# Mutating a nanobody against an archaeal N-acetyltransferase

The starting design is a nanobody (VHH) of 113 residues that sits against the strands and neighboring loops of its target, an archaeal N-acetyltransferase. All structures and binding effects here come from computation, not experiment.

Target sequence: MDEKVLHIGDEFLIRLAKGKYAHLEYHISADALYIDSTFVPDEYRGQGLADILTKAVIEYAKENNLKTVPVCSYAKLFFERHPEYQNLL

Starting nanobody: QVQLQESGGGLVQAGGSLRLSCAASGNTDGLDVLGWYRQAPGKEREFVAAIPDAGITRYADSVKGRFTISRDNAKNTVYLQMNSLKPEDTAVYYCASFEKPYWGQGTQVTVSS

Computed backbone of the complex, before any changes:
């Protein structure tokens, strides 16, 4: 398993195996980045993959001077659990 | 140390088709994800399509249903089949790798009305 995070279009992806990807989708509007959805295949859950994807999109938002808006439930919980990132809300 | 060479651009009338090719050469180890960006005059470069895996493709909304990306791993070549072309598709099309920021020189596509 390669945990390399790829940024493709409006998604961040991790290739887990041939044809199996964890991914996070976002969109940008009015100088904010909206974290819309997160997906991790069932057999790969519990390994911190969604955290890795969320951190990647947050870093992208920082590099582009964007606030972040957690739309999906995972992203909302991520910011609740990680006060060090709340200045980006 | 990677070279990406685009070909297949040209002038075509609206509704027409073109097929772009991107041949990758040099040290291609670890460059599994290839795709295409485009840049129209006076605009930012925008994502068009990528093929992270033979069974996995990604497209910009503006081209879904009209463009098809495919890959020949034996030739390290990625293709972009562009159908139902519109004047808005006029741009320089760049082949790109997504693991590292390698870009080709670009190939011009011009769609006339």
């Amino acid at each position: 398993m390669d945990e390399k995070v790829l940024h493709i279009g409006d998604e961040f992806l991790i290739r887990l195996a041939k044809g199996k990807y964890a991914h996070l989708e976002y969109h940008i509007s009015a100088d904010a980045l909206y974290i819309d959805s997160t997906f991790v295949p069932d057999e790969y859950r519990g390994q911190g993959l969604a955290d890795i994807l969320t951190k990647a999109v947050i870093e992208y938002a920082k590099e582009n001077n964007l606030k972040t808006v957690p739309v999906c439930s995972y992203a909302k919980l991520f910011f609740e659990r990680h006060p060090e990132y709340q200045n980006l809300l | 140390q990677v070279q990406l060479q685009e070909s297949g651009g040209g002038l075509v009338q609206a509704g027409g088709s073109l097929r772009l090719s991107c041949a990758a050469s040099g040290n291609t180890d670890g460059l599994d994800v290839l795709g295409w960006y485009r840049q129209a005059p006076g605009k930012e470069r925008e994502f068009v399509a990528a093929i992270p895996d033979a069974g996995i493709t990604r497209y910009a909304d503006s081209v879904k249903g009209r463009f098809t990306i495919s890959r020949d791993n034996a030739k390290n070549t990625v293709y972009l089949q562009m159908n139902s072309l519109k004047p808005e598709d006029t741009a320089v099309y760049y082949c790109a790798s997504f693991e590292k920021p390698y870009w080709g020189q670009g190939t011009q596509v011009t769609v006339s009305s």

Numbering runs sequentially along each chain, without an antibody numbering scheme. The binder's F47 (framework), P52 and R58 (CDR2) and F98 (CDR3) gather around target I8. Binder P52, D53 and I56 lie against target Y21, while binder D53 and R58 form salt bridges with target R15 and E11, respectively.

Each candidate is made from, and compared with, the best design so far: the incumbent.

## Candidate 1: D to S at position 53

Problem: What does a small, neutral serine do here in CDR2?

Solution: Predicted binding is about the same, and the incumbent stays. D53 pairs with target R15, hydrogen-bonds to the G19 backbone and touches Y21, whereas serine only grazes K18. The contacts do not explain why this loss costs so little.

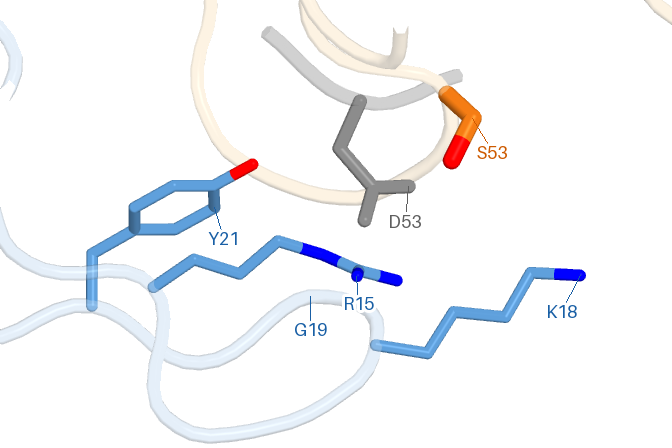
D to S at position 53 near target R15, K18, G19 and Y21, with the old side chain gray, the new one orange and target residues blue. Only one of the repeated predictions is pictured each time, with dashes for its possible hydrogen bonds; the text follows the consensus of the predictions, so the two can differ.

## Candidate 2: F to I at position 98

Problem: How does isoleucine compare with this CDR3 ring?

Solution: The candidate is expected to be a weaker binder and is dropped. F98 rests on target I8, but the variant has no reliable placement. A branched chain may cover I8 less well than a flat ring.

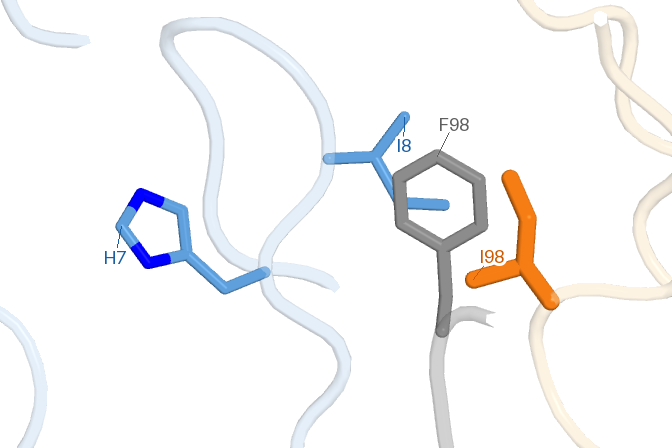
F to I at position 98, beside target H7 and I8.

## Candidate 3: V to T at position 33, I to M at position 56

Problem: What follows from adding a hydroxyl in CDR1 and a longer chain in CDR2?

Solution: The modelled interaction gets stronger, making this the incumbent. V33 only brushes target L6 and I8, while threonine hydrogen-bonds to R15. M56 keeps isoleucine's contact with target Y21 and also reaches L13. Either mutation could be responsible.

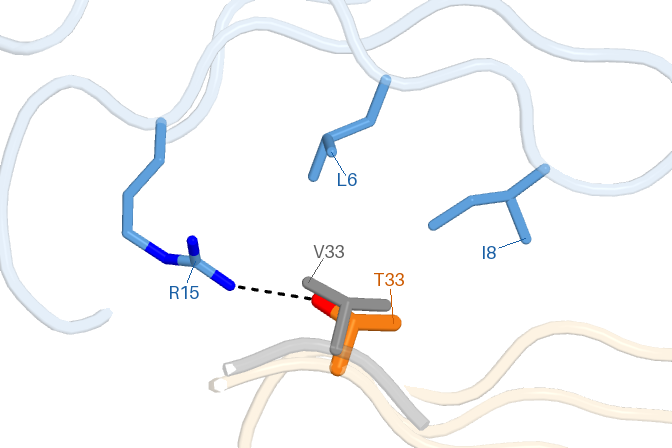
V to T at position 33, with target L6, I8 and R15.

## Candidate 4: D to N at position 53, F to L at position 98

Problem: What happens with an amide in CDR2 and leucine in CDR3?

Solution: Predicted binding is much weaker, so neither is kept. In the incumbent, D53 hydrogen-bonds to target Y21 and the G19 backbone, and F98 covers I8. The variant's position is too uncertain to show what replaces these contacts.

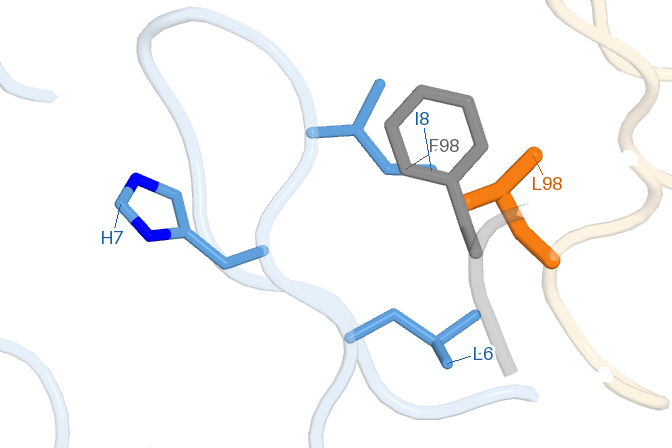
F to L at position 98, with target L6, H7 and I8.

## Candidate 5: F to L at position 98

Problem: What does this leucine do alone?

Solution: It is predicted to diminish binding, and F98 stays. The ring's fit against target I8 gives way to an uncertain pose. The loss is smaller than in candidate 4, suggesting that asparagine at 53 adds its own cost there.

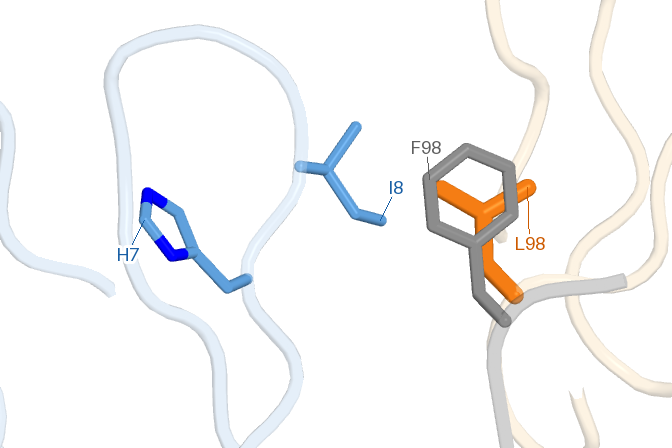
F to L at position 98, near target H7 and I8.

## Candidate 6: F to Q at position 98

Problem: How does a polar side chain fare here?

Solution: The mutation is computed to be strongly unfavorable and is discarded. No dependable pose emerges. Glutamine lacks both the ring and its hydrophobic character, probably making it a poor partner for target I8.

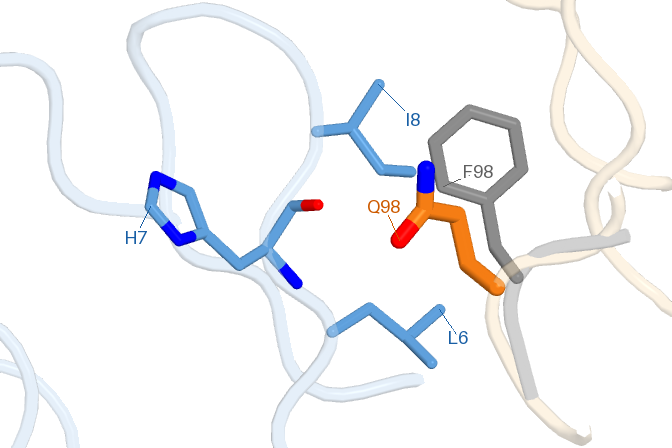
F to Q at position 98, with target L6, H7 and I8.

## Candidate 7: F to I at position 98

Problem: What does isoleucine do now that T33 and M56 are present?

Solution: The modelled interaction gets weaker, again without a trustworthy pose, so F98 remains. Hydrophobicity alone seems insufficient beside target I8, and the ring's size or shape probably matters.

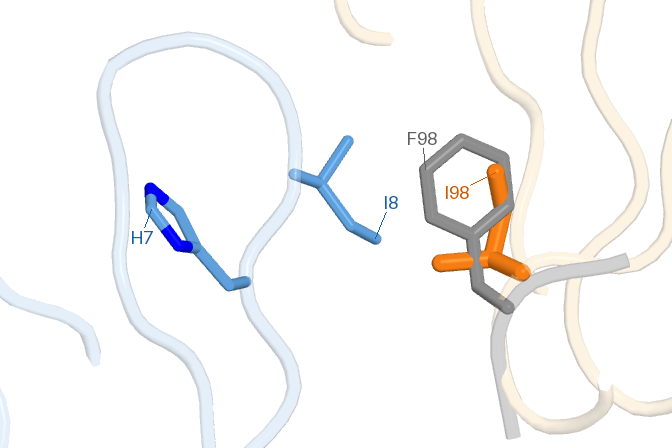
F to I at position 98, next to target H7 and I8.

## Candidate 8: A to R at position 50

Problem: What comes of a long, charged residue at this CDR2 site?

Solution: This candidate is expected to be a far weaker binder and is set aside. A50 lightly touches target I8, and the arginine variant cannot be placed with confidence. Its bulk and charge may disrupt the hydrophobic cluster there.

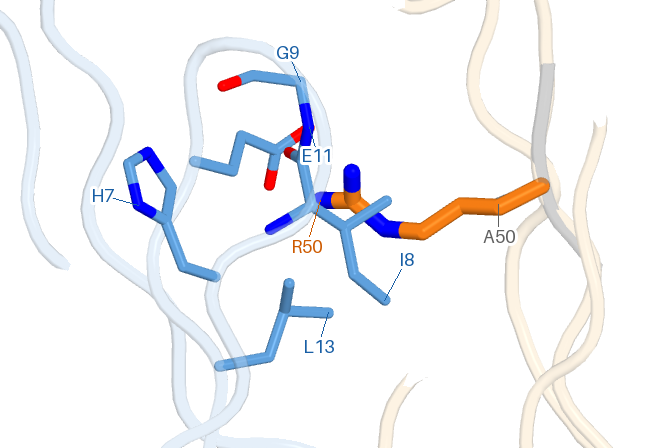
A to R at position 50, laid onto the earlier design's pose, with target H7, I8, G9, E11 and L13.

## Candidate 9: R to Y at position 58

Problem: How does tyrosine compare with this CDR2 arginine?

Solution: Predicted binding is weaker, and R58 stays. Arginine lies along target I8 and E11 and pairs with E11's charge. Tyrosine cannot form that salt bridge, but its uncertain pose leaves the cause open.

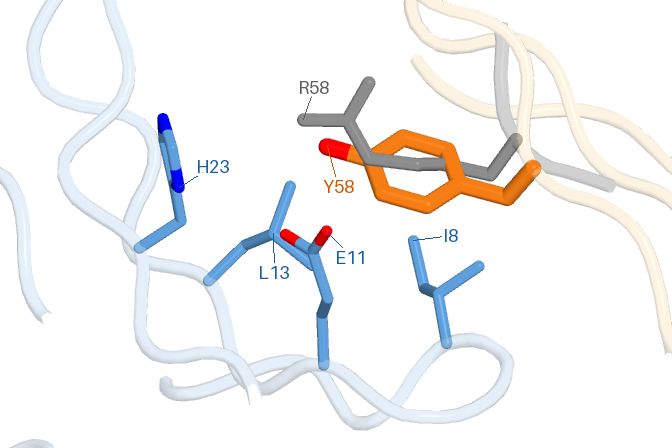
R to Y at position 58, with target I8, E11, L13 and H23.

## Candidate 10: D to A at position 32

Problem: What does trimming this CDR1 acid do?

Solution: The modelled interaction is essentially unchanged, as is the incumbent. D32 forms a salt bridge with target R15, which alanine hardly reaches. The charge pair may only just repay the cost of shedding water.

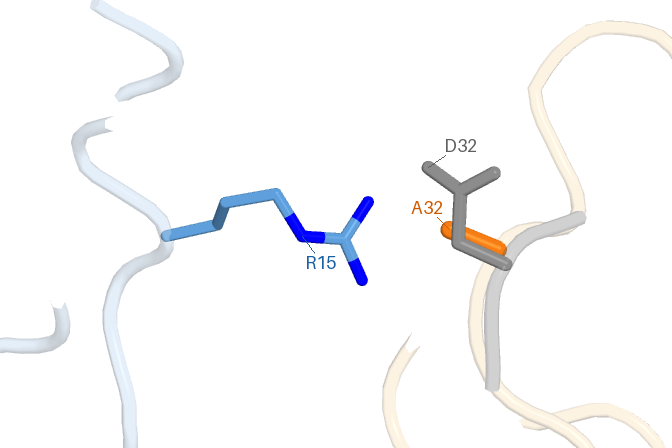
D to A at position 32, beside target R15.

## Candidate 11: D to Y at position 32

Problem: What about an aromatic ring at the same site?

Solution: The mutation is predicted to boost binding and joins the incumbent. Tyrosine gives up the salt bridge but still lies against target R15. Aromatic rings pair well with arginine's flat, charged end, which may explain the gain.

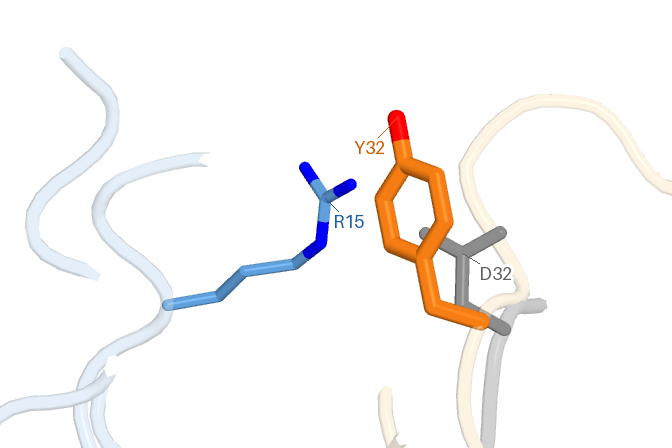
D to Y at position 32, beside target R15.

## Candidate 12: E to Y at position 99

Problem: What does tyrosine do in place of this CDR3 acid?

Solution: It is computed to be unfavorable and is not kept. E99 rests on target L6; tyrosine also reaches D2, K4 and R15, with a backbone hydrogen bond to K4. Elsewhere, binder A54 meets target K18, but binder M56 leaves target Y21. Broader contact need not mean a better fit.

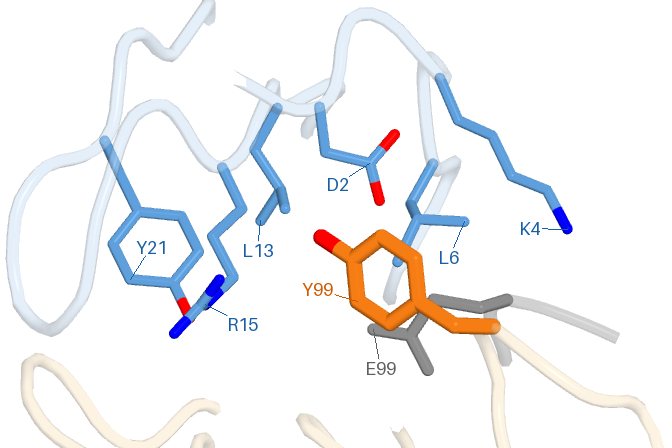
E to Y at position 99, with target D2, K4, L6, L13, R15 and Y21.

## Candidate 13: M to I at position 56

Problem: What happens when the original isoleucine returns?

Solution: Predicted binding holds level, so M56 stays. Methionine touches target L13 and Y21, while isoleucine makes no lasting contact and binder A54 reaches target K18. This hints that T33 mattered more in candidate 3, though the background differs.

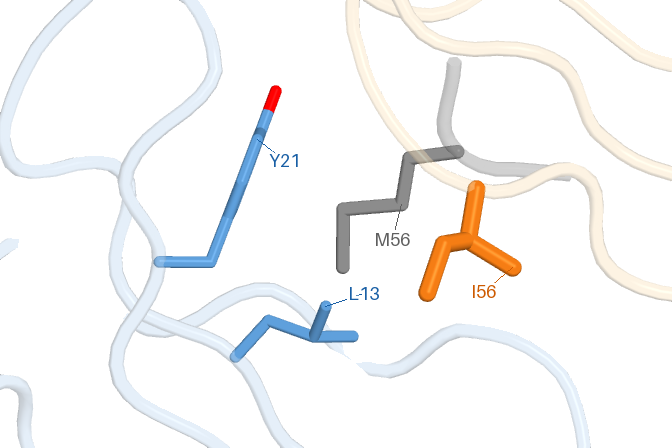
M to I at position 56, near target L13 and Y21.

## Candidate 14: P to D at position 52

Problem: What does exchanging this CDR2 proline for an acid do?

Solution: The result is expected to be a stronger binder and becomes the incumbent. Both residues lie against target Y21, but the hydrogen bond passes from proline's backbone to aspartate's side chain. Binder D53 and A54 now touch target K18, and M56 touches G19, while binder R58 loses its packing on target E11. Removing the rigid proline may let the loop settle closer.

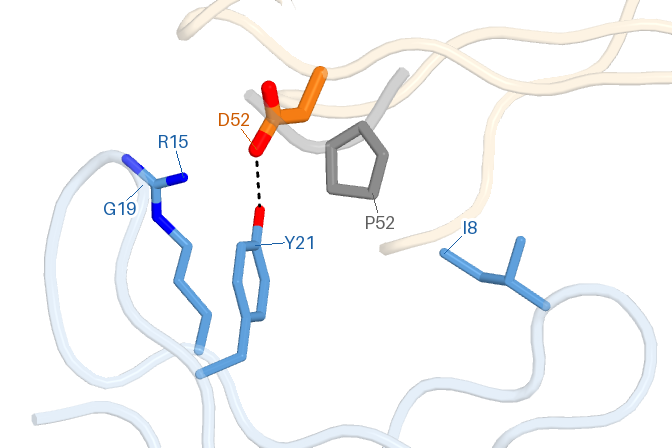
P to D at position 52, with target I8, R15, G19 and Y21.

## Candidate 15: M to I at position 56, R to F at position 58

Problem: How do these two CDR2 mutations fare together?

Solution: The modelled interaction gets stronger, and both are carried forward. I56 touches target G19 and Y21, as methionine does. F58 trades the E11 salt bridge for packing across target I8, E11 and L13. That hydrophobic coverage is a plausible cause, but F58 is not tested alone. Tyrosine's different result could reflect its hydroxyl or the earlier background.

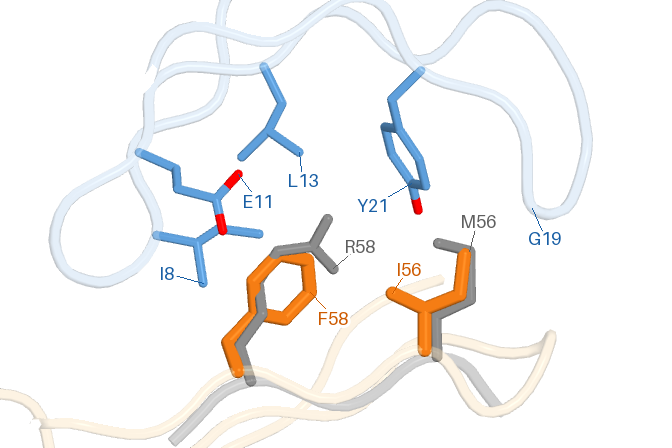
R to F at position 58 and M to I at position 56, with target I8, E11, L13, G19 and Y21.

## Candidate 16: Y to D at position 32, E to I at position 99

Problem: What follows from restoring the CDR1 acid and replacing the CDR3 one?

Solution: Predicted binding is far weaker, and the incumbent stands. D32 regains its salt bridge with target R15. I99 still touches L6 but lacks E99's backbone hydrogen bond to K4. Binder D52, D53 and F58 also lose packing on target Y21, K18 and E11, respectively. Both mutations may contribute.

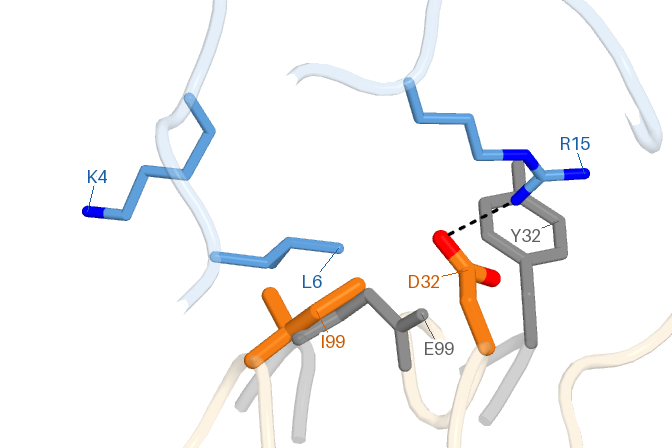
E to I at position 99 and Y to D at position 32, with target K4, L6 and R15.

## Candidate 17: E to Q at position 99

Problem: What does glutamate's neutral counterpart do?

Solution: It is predicted to diminish binding, so E99 remains. The backbone hydrogen bond to target K4 survives, but contact with L6 disappears. Negative charge may also help near target K4 and R15, which would fit the tyrosine and isoleucine results.

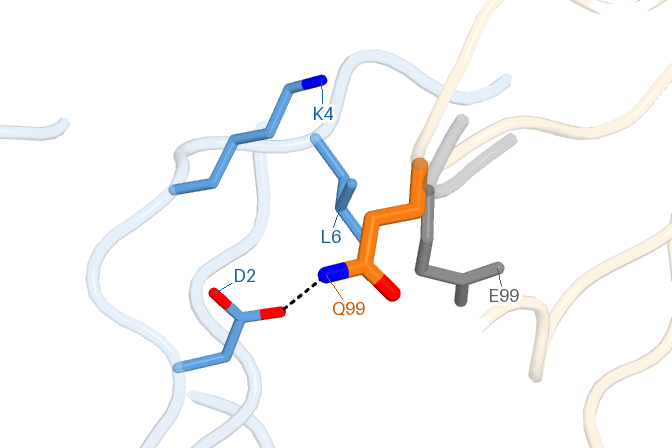
E to Q at position 99, with target D2, K4 and L6.

## Candidate 18: Y to D at position 32, D to H at position 53

Problem: What happens with an acid at 32 and histidine at 53?

Solution: The pair is computed to be unfavorable and is dropped. Target R15 gains salt bridges from binder D32 and E99 and a hydrogen bond from T33. However, H53 holds neither of aspartate's partners, target R15 and K18, and binder F58 leaves target E11. The new polar contacts apparently do not compensate.

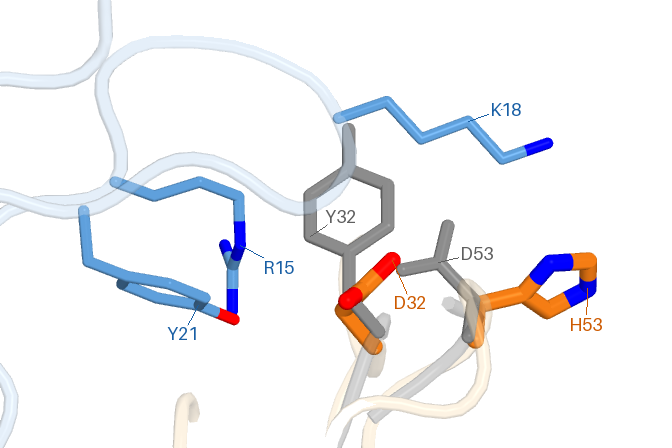
Y to D at position 32 and D to H at position 53, with target R15, K18 and Y21.

## Candidate 19: Y to K at position 32, D to K at position 53

Problem: How do lysines fare at both sites?

Solution: The modelled interaction gets much weaker, and neither is kept. K32 puts positive charge beside target R15, and K53 loses aspartate's hold on R15 and K18. Binder I56 and F58 also slip off target Y21 and E11, respectively. Charge repulsion is a likely cause.

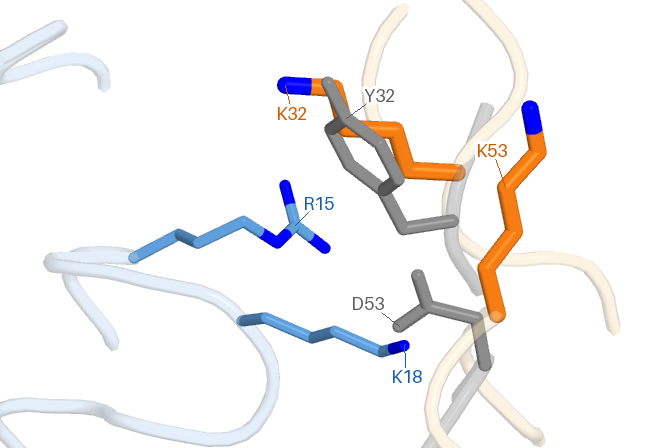
Y to K at position 32 and D to K at position 53, with target R15 and K18.

## The final design

Candidate 15 is the best overall and is expected to be a far stronger binder than the start, with a confidently modelled interface. It carries Y32, T33, D52 and F58, with position 56 back to isoleucine.

Final nanobody: QVQLQESGGGLVQAGGSLRLSCAASGNTDGLYTLGWYRQAPGKEREFVAAIDDAGITFYADSVKGRFTISRDNAKNTVYLQMNSLKPEDTAVYYCASFEKPYWGQGTQVTVSS

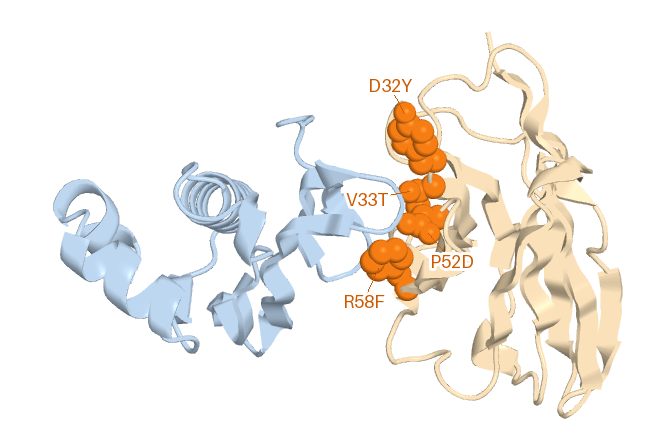
The final complex, target pale blue and binder pale orange, with side chains that differ from the start as orange spheres.

## What this target wants

The predictions favor hydrophobic rings around target I8, supplied by binder F47, F58 and F98. Along the target's R15, K18 and Y21, they favor an aromatic Y32 against R15, an acidic D53 reaching R15 and K18, and D52 hydrogen-bonding to Y21. Position 56 accepts isoleucine or methionine, while glutamate fares best at 99, beside target K4 and L6.

They disfavor replacing F98 with aliphatic or polar chains, putting arginine at 50, and placing lysines together at 32 and 53. Salt bridges alone are a poor guide, since two of the predicted gains come while giving one up.